# Editing a minibinder against an archaeal peptidyl-prolyl cis-trans isomerase

The target is an archaeal peptidyl-prolyl cis-trans isomerase.

Target sequence: MLLASGCTDTGNDGGAGESVKAGDTVHVDYVGKLENGTVFDTSIEEVAVEAGIYIEGRDYSPLTFEAGAGQMITGFDEGVIGMKVGEEKTLTIPPEDAYGEYDEANIQAVPLEDLGLPEPPVEGQKLMTMYGTRVTVLSANETHATIDFNHELAGKTLIFDITLVSIGSS

Starting minibinder: LRLVLFSAENEEAARRFMEEYENRSYRTPGRLPRTLEEAKRRVREAFERALRRYGEDEEMRRALEELRRRLEEGRRQ

Predicted complex (target, then binder):
């Protein structure tokens, strides 16, 4: 009985104003933008439609992930720590904490026989690697295709407007 | 280096696979796979999802299965 009075501060903030900690499962809405304001991705259907990037069949719902577990790019994963439910936050994520710097060494000439294509590729054609990444044919001739293996967002600072929708196991 | 290509004869199947892959396994702000095994698993799971969603259409199912086969055969060739 006598010990309850000295420990009351442990209960006053924990339930109200709970904030994201590493290991929490979180549900986050986001709008991803380039520095010029171009929206490149969102979890919100209405935003995708308005920005002209709507994808039929995609599940537009809050992103679910384990905070601090390395499932997301570093700037996003770390950026949700400390957020409270209903809080909105803008993350500005430099390339080193996102998809990396653009590197000209990732532009490579690939012999056409290594591509397994029925015909030579054309400039602008998108190819997919065994890692599932999309790459772009910059040019091709009768023997080689020059391919840009950089991620589409390499070298870009990414701006995410995020909302913490909930904390919980689902 | 291994590449799987979108082609005219497989374009719709490739698009449906890429929707499933990007929606769950490669979409921003998700990180890139760090190992070949993780990449293979993500690709396999995306095909399984695409087949579940679109596989009742027999033409689409066959196209998706052929695309998966080409991707796996290219990795071994």
């Amino acid at each position: 009985m006598l010990l309850a009075s000295g420990c009351t501060d442990t209960g006053n903030d924990g339930g109200a104003g709970e904030s994201v900690k590493a290991g929490d499962t979180v549900h986050v809405d986001y709008v991803g933008k380039l520095e010029n304001g171009t929206v490149f991705d969102t979890s919100i259907e209405e935003v995708a439609v308005e920005a002209g990037i709507y994808i039929e069949g995609r599940d537009y719902s809050p992103l679910t992930f384990e905070a601090g577990a390395g499932q997301m790019i570093t700037g996003f994963d770390e950026g949700v720590i400390g957020m409270k439910v209903g809080e909105e936050k803008t993350l500005t994520i430099p390339p080193e904490d996102a998809y990396g710097e653009y590197d000209e060494a990732n532009i490579q000439a690939v012999p056409l026989e290594d591509l397994g294509l029925p015909e030579p590729p054309v400039e602008g054609q998108k190819l997919m690697t065994m890692y599932g990444t999309r790459v772009t044919v910059l040019s091709a001739n009768e023997t080689h295709a020059t391919i840009d293996f950089n991620h589409e967002l390499a070298g870009k600072t990414l701006i995410f407007d995020i909302t913490l929708v909930s904390i919980g196991s689902s | 280096l291994r590449l799987v290509l979108f082609s005219a004869e497989n374009e719709e199947a490739a698009r449906r696979f890429m929707e499933e892959y990007e929606n769950r396994s490669y979409r921003t702000p998700g990180r890139l796979p760090r190992t070949l095994e993780e990449a293979k698993r993500r690709v396999r799971e995306a095909f399984e999802r695409a087949l579940r969603r679109y596989g009742e259409d027999e033409e689409m199912r066959r196209a998706l299965e052929e695309l998966r086969r080409r991707l796996e055969e290219g990795r071994r060739q």

Nothing here was measured: all structures and effects on binding are a model's predictions.

## 1. Binder Thr28 and Ala39

The first candidate changes threonine 28 to aspartate, in a loop, and alanine 39 to histidine, in helix 2. Predicted binding is greatly reduced.

Thr28 lies against the target's Phe40 and Tyr99 and hydrogen-bonds to its Asp41 and, through the backbone, its Tyr30. Ala39 rests on target Tyr131. The candidate cannot be placed reliably. Repulsion from Asp41 or crowding by histidine could be responsible, and the starting design remains the running best.

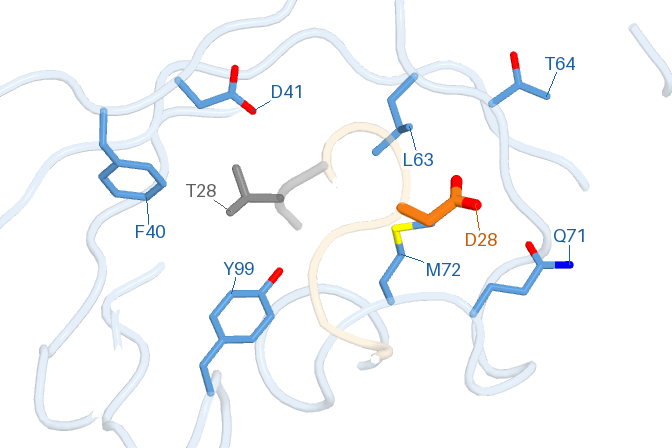
Threonine 28 to aspartate, laid onto the earlier pose near target Phe40, Asp41 and Tyr99, with the old side chain gray, the new one orange and target residues blue. These views use one predicted model apiece and draw its polar contacts as dashes; the text goes by what most predictions agree on, which may be fewer bonds.

## 2. Binder Leu5 and Ala39

Next come leucine 5 to phenylalanine, in the N-terminal loop, and alanine 39 to serine. Predicted binding is essentially unchanged.

Phe5 keeps leucine's contacts with target Leu117 and Leu127 and also reaches Leu115. Ser39 stays against target Tyr131 and adds a hydrogen bond to its backbone. Both look chemically suitable, but the extra contacts bring no net gain, and neither edit is kept.

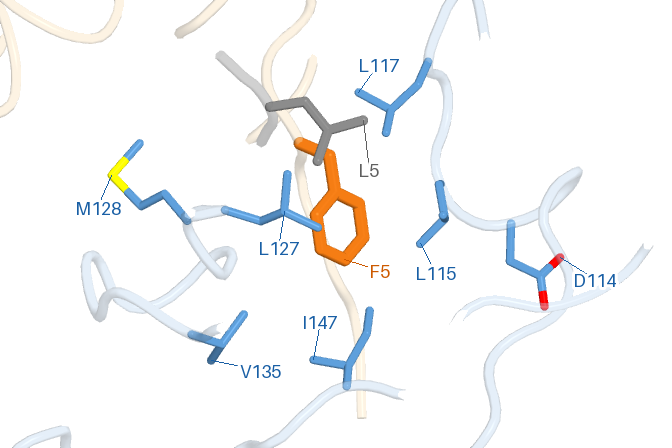
Leucine 5 to phenylalanine, with target Leu115, Leu117 and Leu127.

## 3. Binder Thr28

This candidate changes threonine 28 to glutamine. It underperforms the running best in silico.

No trustworthy pose emerges. Glutamine can form hydrogen bonds, but it is longer and more flexible than threonine, so it probably fits poorly among the target's Phe40, Asp41 and Tyr99. Thr28 stays.

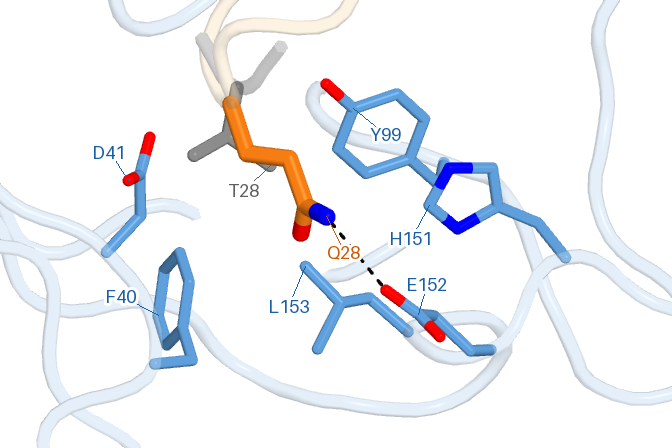
Threonine 28 to glutamine, with target Phe40, Asp41 and Tyr99.

## 4. Binder Tyr21 and Pro33

Tyrosine 21 to asparagine, in helix 1, is paired with proline 33 to phenylalanine, in the central loop. The modelled interface deteriorates sharply.

Tyr21 touches target Gly132 and hydrogen-bonds to the backbone of target Tyr131, the residue on which Pro33 rests. The candidate's placement is uncertain. Asparagine may be too short to replace tyrosine, or losing proline may loosen the loop. Both edits are dropped.

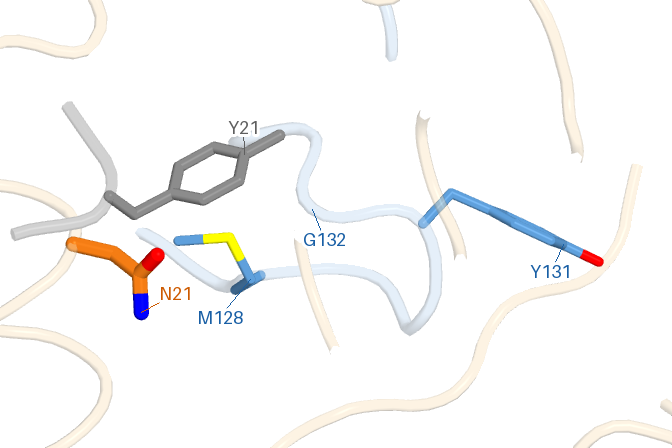
Tyrosine 21 to asparagine, with target Met128, Tyr131 and Gly132.

## 5. Binder Gly30

Here the edit is glycine 30 to arginine, in the central loop. Predicted affinity rises.

Gly30 offers only a backbone hydrogen bond to target Tyr99. Arg30 preserves it and adds packing against target Met72, a surface that suits the hydrocarbon stem of arginine. Elsewhere, binder Tyr21 gains contacts with target Met128 and Gly132, and binder Tyr26 bonds to the backbone of target Arg134, although binder Arg31 stops packing against target Gln71. The gain plausibly combines the added side chain with this resettling. This candidate becomes the running best.

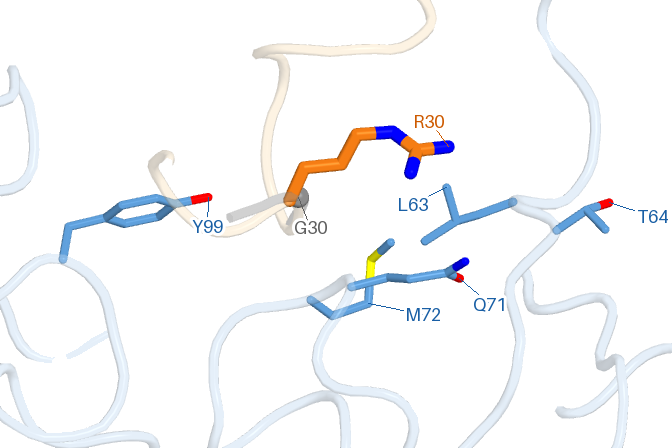
Glycine 30 to arginine, with target Gln71, Met72 and Tyr99.

## 6. Binder Arg27

With Arg30 in place, the next edit is arginine 27 to aspartate, in the same loop. It is predicted to weaken binding substantially.

Arg27 lies against target Asp41 and Arg58, close to the latter's positive charge. Asp27 forms a salt bridge with Arg58, hydrogen-bonds to target Tyr30 and touches target Leu63, but it also brings a negative charge near Asp41. Binder Pro29 loses target Met72, and binder Tyr26 loses target Arg134. The new repulsion and these losses may outweigh the salt bridge, a reminder to check every charged neighbour before reversing a charge. The edit is discarded.

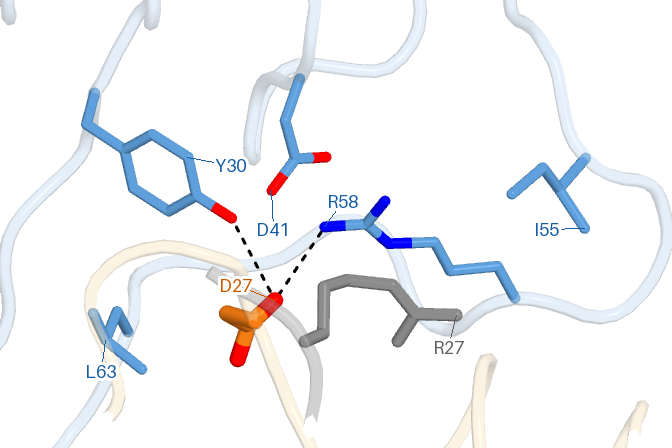
Arginine 27 to aspartate, with target Tyr30, Asp41, Arg58 and Leu63.

## 7. Binder Leu3

The candidate changes leucine 3 to valine, near the N-terminus. Predicted affinity holds about level.

Leu3 touches the target's Leu115, Thr129 and Phe149, whereas the shorter valine makes no lasting contact. That packing therefore seems dispensable, perhaps because the chain end can rearrange. With nothing gained, Leu3 is retained.

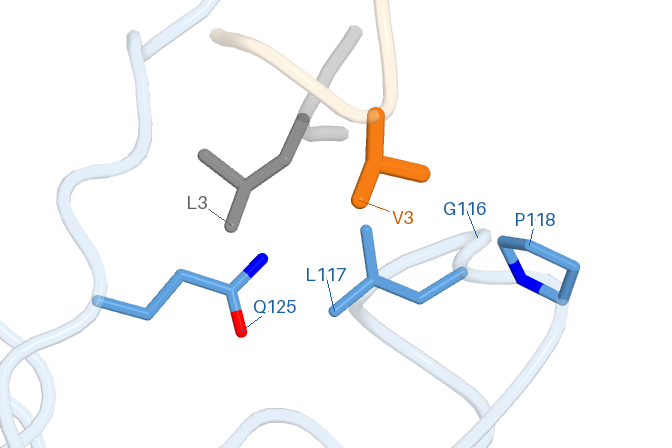
Leucine 3 to valine, with the old binder laid onto the new pose near target Gly116, Leu117 and Pro118.

## 8. Binder Arg2 and Phe6

The N-terminal loop now receives arginine 2 to lysine and phenylalanine 6 to lysine. The candidate performs about as well as the running best in silico.

Arg2 rests on target Met130, which Lys2 only grazes. Phe6 lies on target Met128, while Lys6 finds no stable partner. This segment again appears tolerant of lost packing. Neither edit is carried forward.

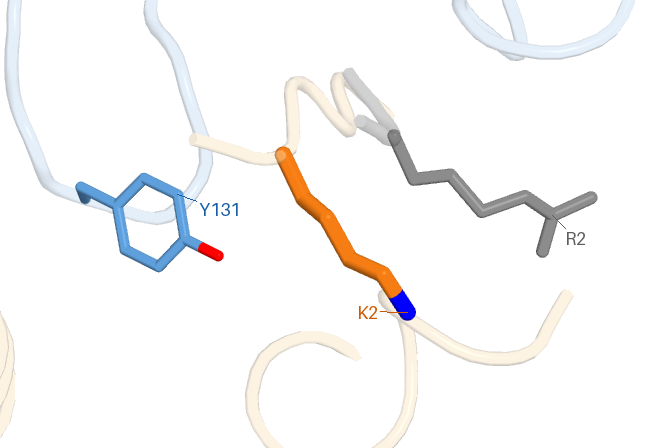
Arginine 2 to lysine, with the old binder laid onto the new pose near target Tyr131.

## 9. Binder Leu32 and Arg75

Leucine 32 to proline, in the central loop, comes with arginine 75 to tryptophan, in helix 3. Predicted binding is reduced.

Leu32 contacts the target's Tyr99 and His151, but proline reaches only Tyr99. Trp75 keeps arginine's contact with target Met130, adds a hydrogen bond to its backbone and touches target Tyr131. Contacts also shift around binder residues 23 to 27. Proline's shorter reach and constrained backbone are the likelier cost, though the edits are not separated. The pair is rejected.

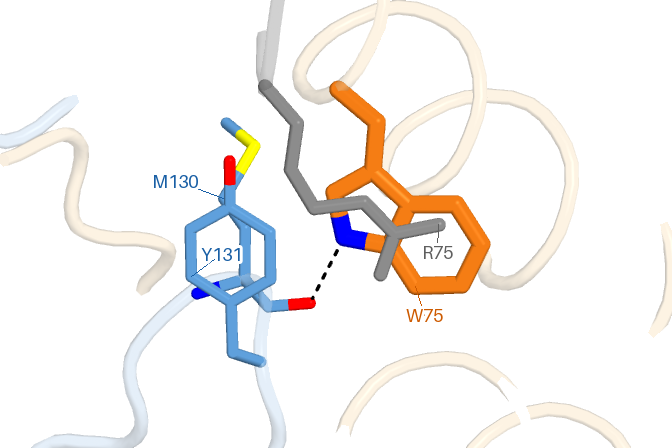
Arginine 75 to tryptophan, with target Met130 and Tyr131.

## 10. Binder Arg31 and Val43

This candidate combines arginine 31 to leucine, in the central loop, with valine 43 to histidine, in helix 2. Predicted affinity falls steeply.

Leu31 preserves the backbone pairing with target Gln71 and the packing on target Met72 and Ile73, but cannot make arginine's hydrogen bond to the backbone of target Gly70. Position 43 only skims the target with either side chain. The pose also moves, and binder Phe6 and Tyr26 lose contacts. The missing bond or a poorly accommodated histidine could explain this, and neither edit is kept.

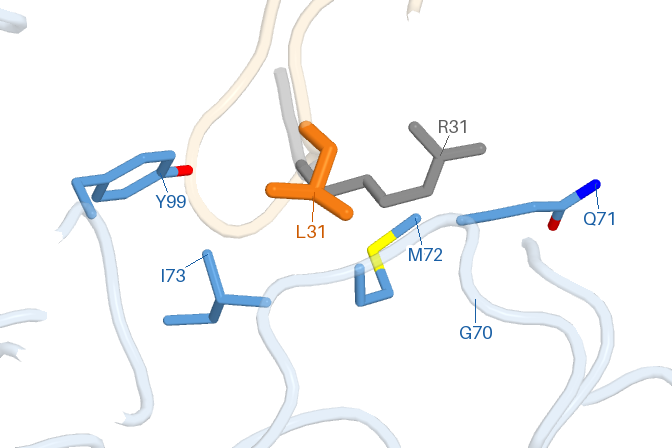
Arginine 31 to leucine, with target Gly70, Gln71, Met72 and Ile73.

## 11. Binder Phe6 and Arg31

The edits are phenylalanine 6 to tyrosine and arginine 31 to aspartate. Together they are predicted to weaken binding greatly.

The model finds no dependable pose. Tyrosine is a modest change to the ring lying on target Met128, at a position that tolerated lysine. Suspicion thus falls on Asp31, which lacks arginine's reach and cannot donate a hydrogen bond to target Gly70. The running best stands.

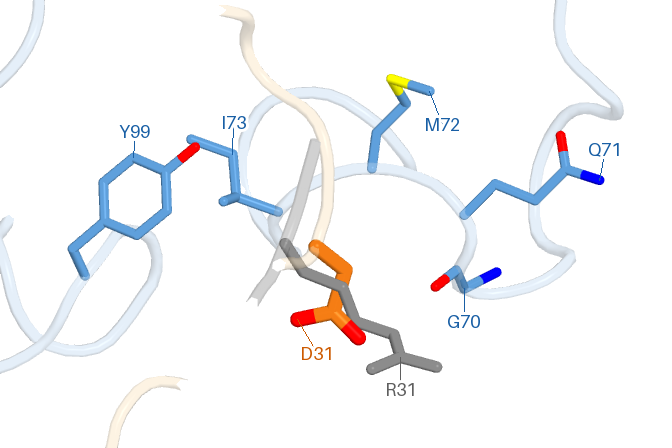
Arginine 31 to aspartate, with target Gly70, Gln71, Met72 and Ile73.

## 12. Binder Leu36 and Arg75

Leucine 36 to aspartate, in helix 2, accompanies arginine 75 to tryptophan. The modelled interface improves.

Asp36 touches target Tyr131, as leucine did. Trp75 again extends arginine's contact with target Met130 to Tyr131 and bonds to the Met130 backbone. An indole offers both a broad face and a hydrogen-bond donor, which suits this patch. That makes Trp75 the plausible contributor and adds to the suspicion of Pro32 in candidate 9, but neither edit is tested alone. Both join Arg30 in the running best.

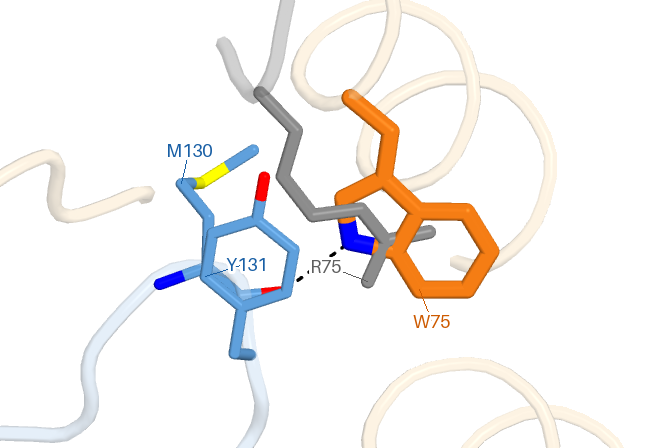
Arginine 75 to tryptophan, with target Met130 and Tyr131.

## 13. Binder Thr28

The edit threonine 28 to glutamine is applied to the updated running best. Predicted binding drops markedly.

This time a pose is available. Gln28 still touches target Phe40 and reaches target Glu152 and Leu153, but loses the backbone bond to target Tyr30 and bonds to target Asp41 through its backbone instead of its side chain. Neighbouring binder Arg27 leaves target Asp41 and Arg58. The longer side chain seems to displace the loop, so Thr28 remains.

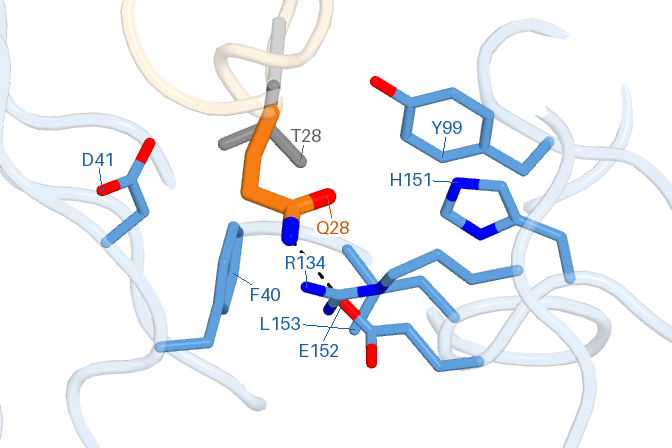
Threonine 28 to glutamine, with target Phe40, Asp41, Tyr99, Glu152 and Leu153.

## 14. Binder Thr28

The same position takes threonine 28 to isoleucine. The candidate underperforms in silico.

Isoleucine shares threonine's branched shape. It keeps the backbone bond to target Tyr30 and the packing on target Phe40 and Tyr99, and adds target His151 and Leu153. Without a hydroxyl, however, it loses the hydrogen bond to target Asp41, which added packing apparently cannot replace. The edit is not adopted.

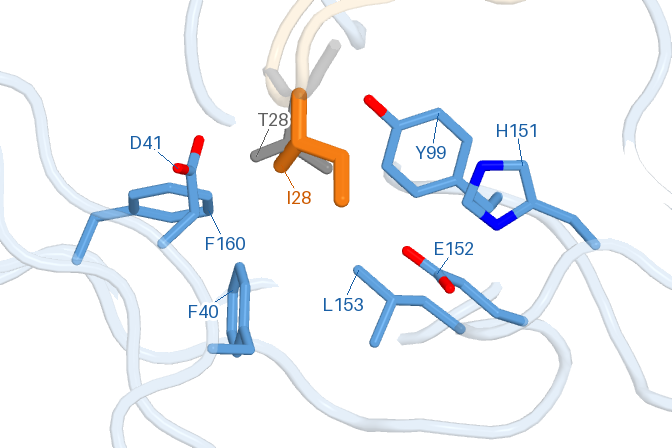
Threonine 28 to isoleucine, with target Phe40, Asp41, Tyr99, His151 and Leu153.

## 15. Binder Asn23 and Arg27

Asparagine 23 to glutamine, in helix 1, is combined with arginine 27 to proline. The pair is predicted to strengthen binding.

Asn23 only brushes target Arg58 and Asp59. The longer Gln23 lies against target Ile55 and hydrogen-bonds to Arg58 through both side chain and backbone. Pro27 gives up target Asp41 but stays against Arg58, removing the like-charge pairing without placing an acid beside Asp41. Binder Phe17, Met18 and Glu19 gain contacts, while Phe6, Tyr21 and Tyr26 lose some, so Tyr26's bond to target Arg134 appears dispensable. Either edit could drive the gain, and both are kept.

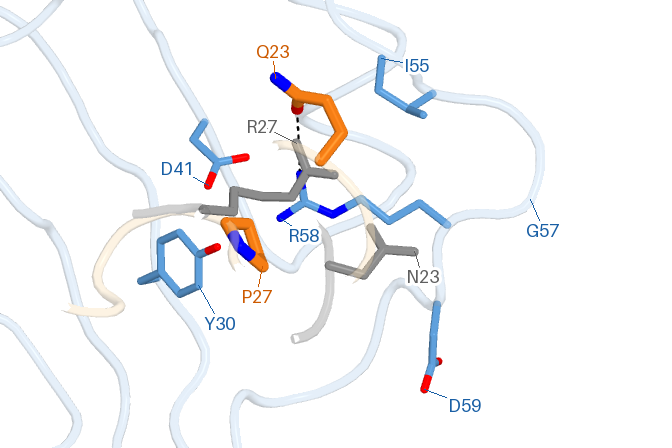
Arginine 27 to proline and asparagine 23 to glutamine, with target Asp41, Ile55, Arg58 and Asp59.

## The resulting design

Candidate 15 is the overall best, carrying Gln23, Pro27, Arg30, Asp36 and Trp75. It far outperforms the starting design in silico, and its interface is modelled with confidence.

Final sequence: LRLVLFSAENEEAARRFMEEYEQRSYPTPRRLPRTDEEAKRRVREAFERALRRYGEDEEMRRALEELRRRLEEGWRQ

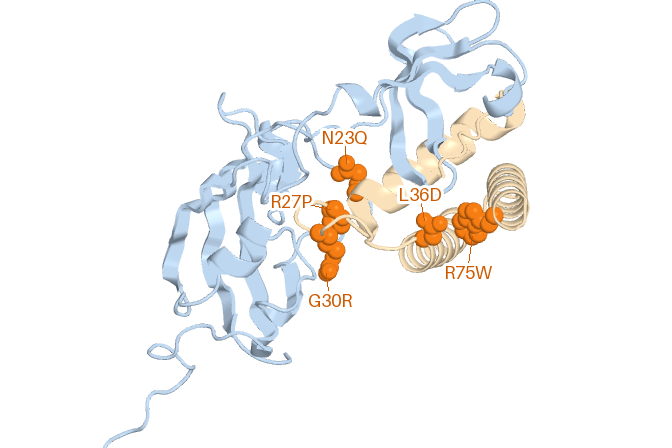
The final complex, with the target pale blue, the binder pale orange and side chains that differ from the start as orange spheres.

## What the predictions favor

The binder's central loop appears to carry the interface. Pro29, never edited, sits among the target's Tyr30, Leu63, Met72, Ile73, Phe76 and Phe160. Beside it, the predictions favor threonine at 28, compact and able to bond to target Asp41, and arginine over glycine at 30, against target Met72. They also support keeping Arg31 for target Gly70 and Leu32 for target Tyr99 and His151, though that evidence comes from paired edits.

On the flanks, the favored pairs are Gln23 with Pro27, both neutral beside target Arg58, and Trp75 with Asp36, the indole lying on target Met130. The tested N-terminal edits make little difference, apart from Tyr6, which appears only alongside Asp31.

The predictions argue against longer or purely hydrophobic side chains at 28, acids near target Asp41, and replacing Tyr21 and Pro33 together. Extra contacts are not enough when they disturb the central loop or cost it a well-placed hydrogen bond.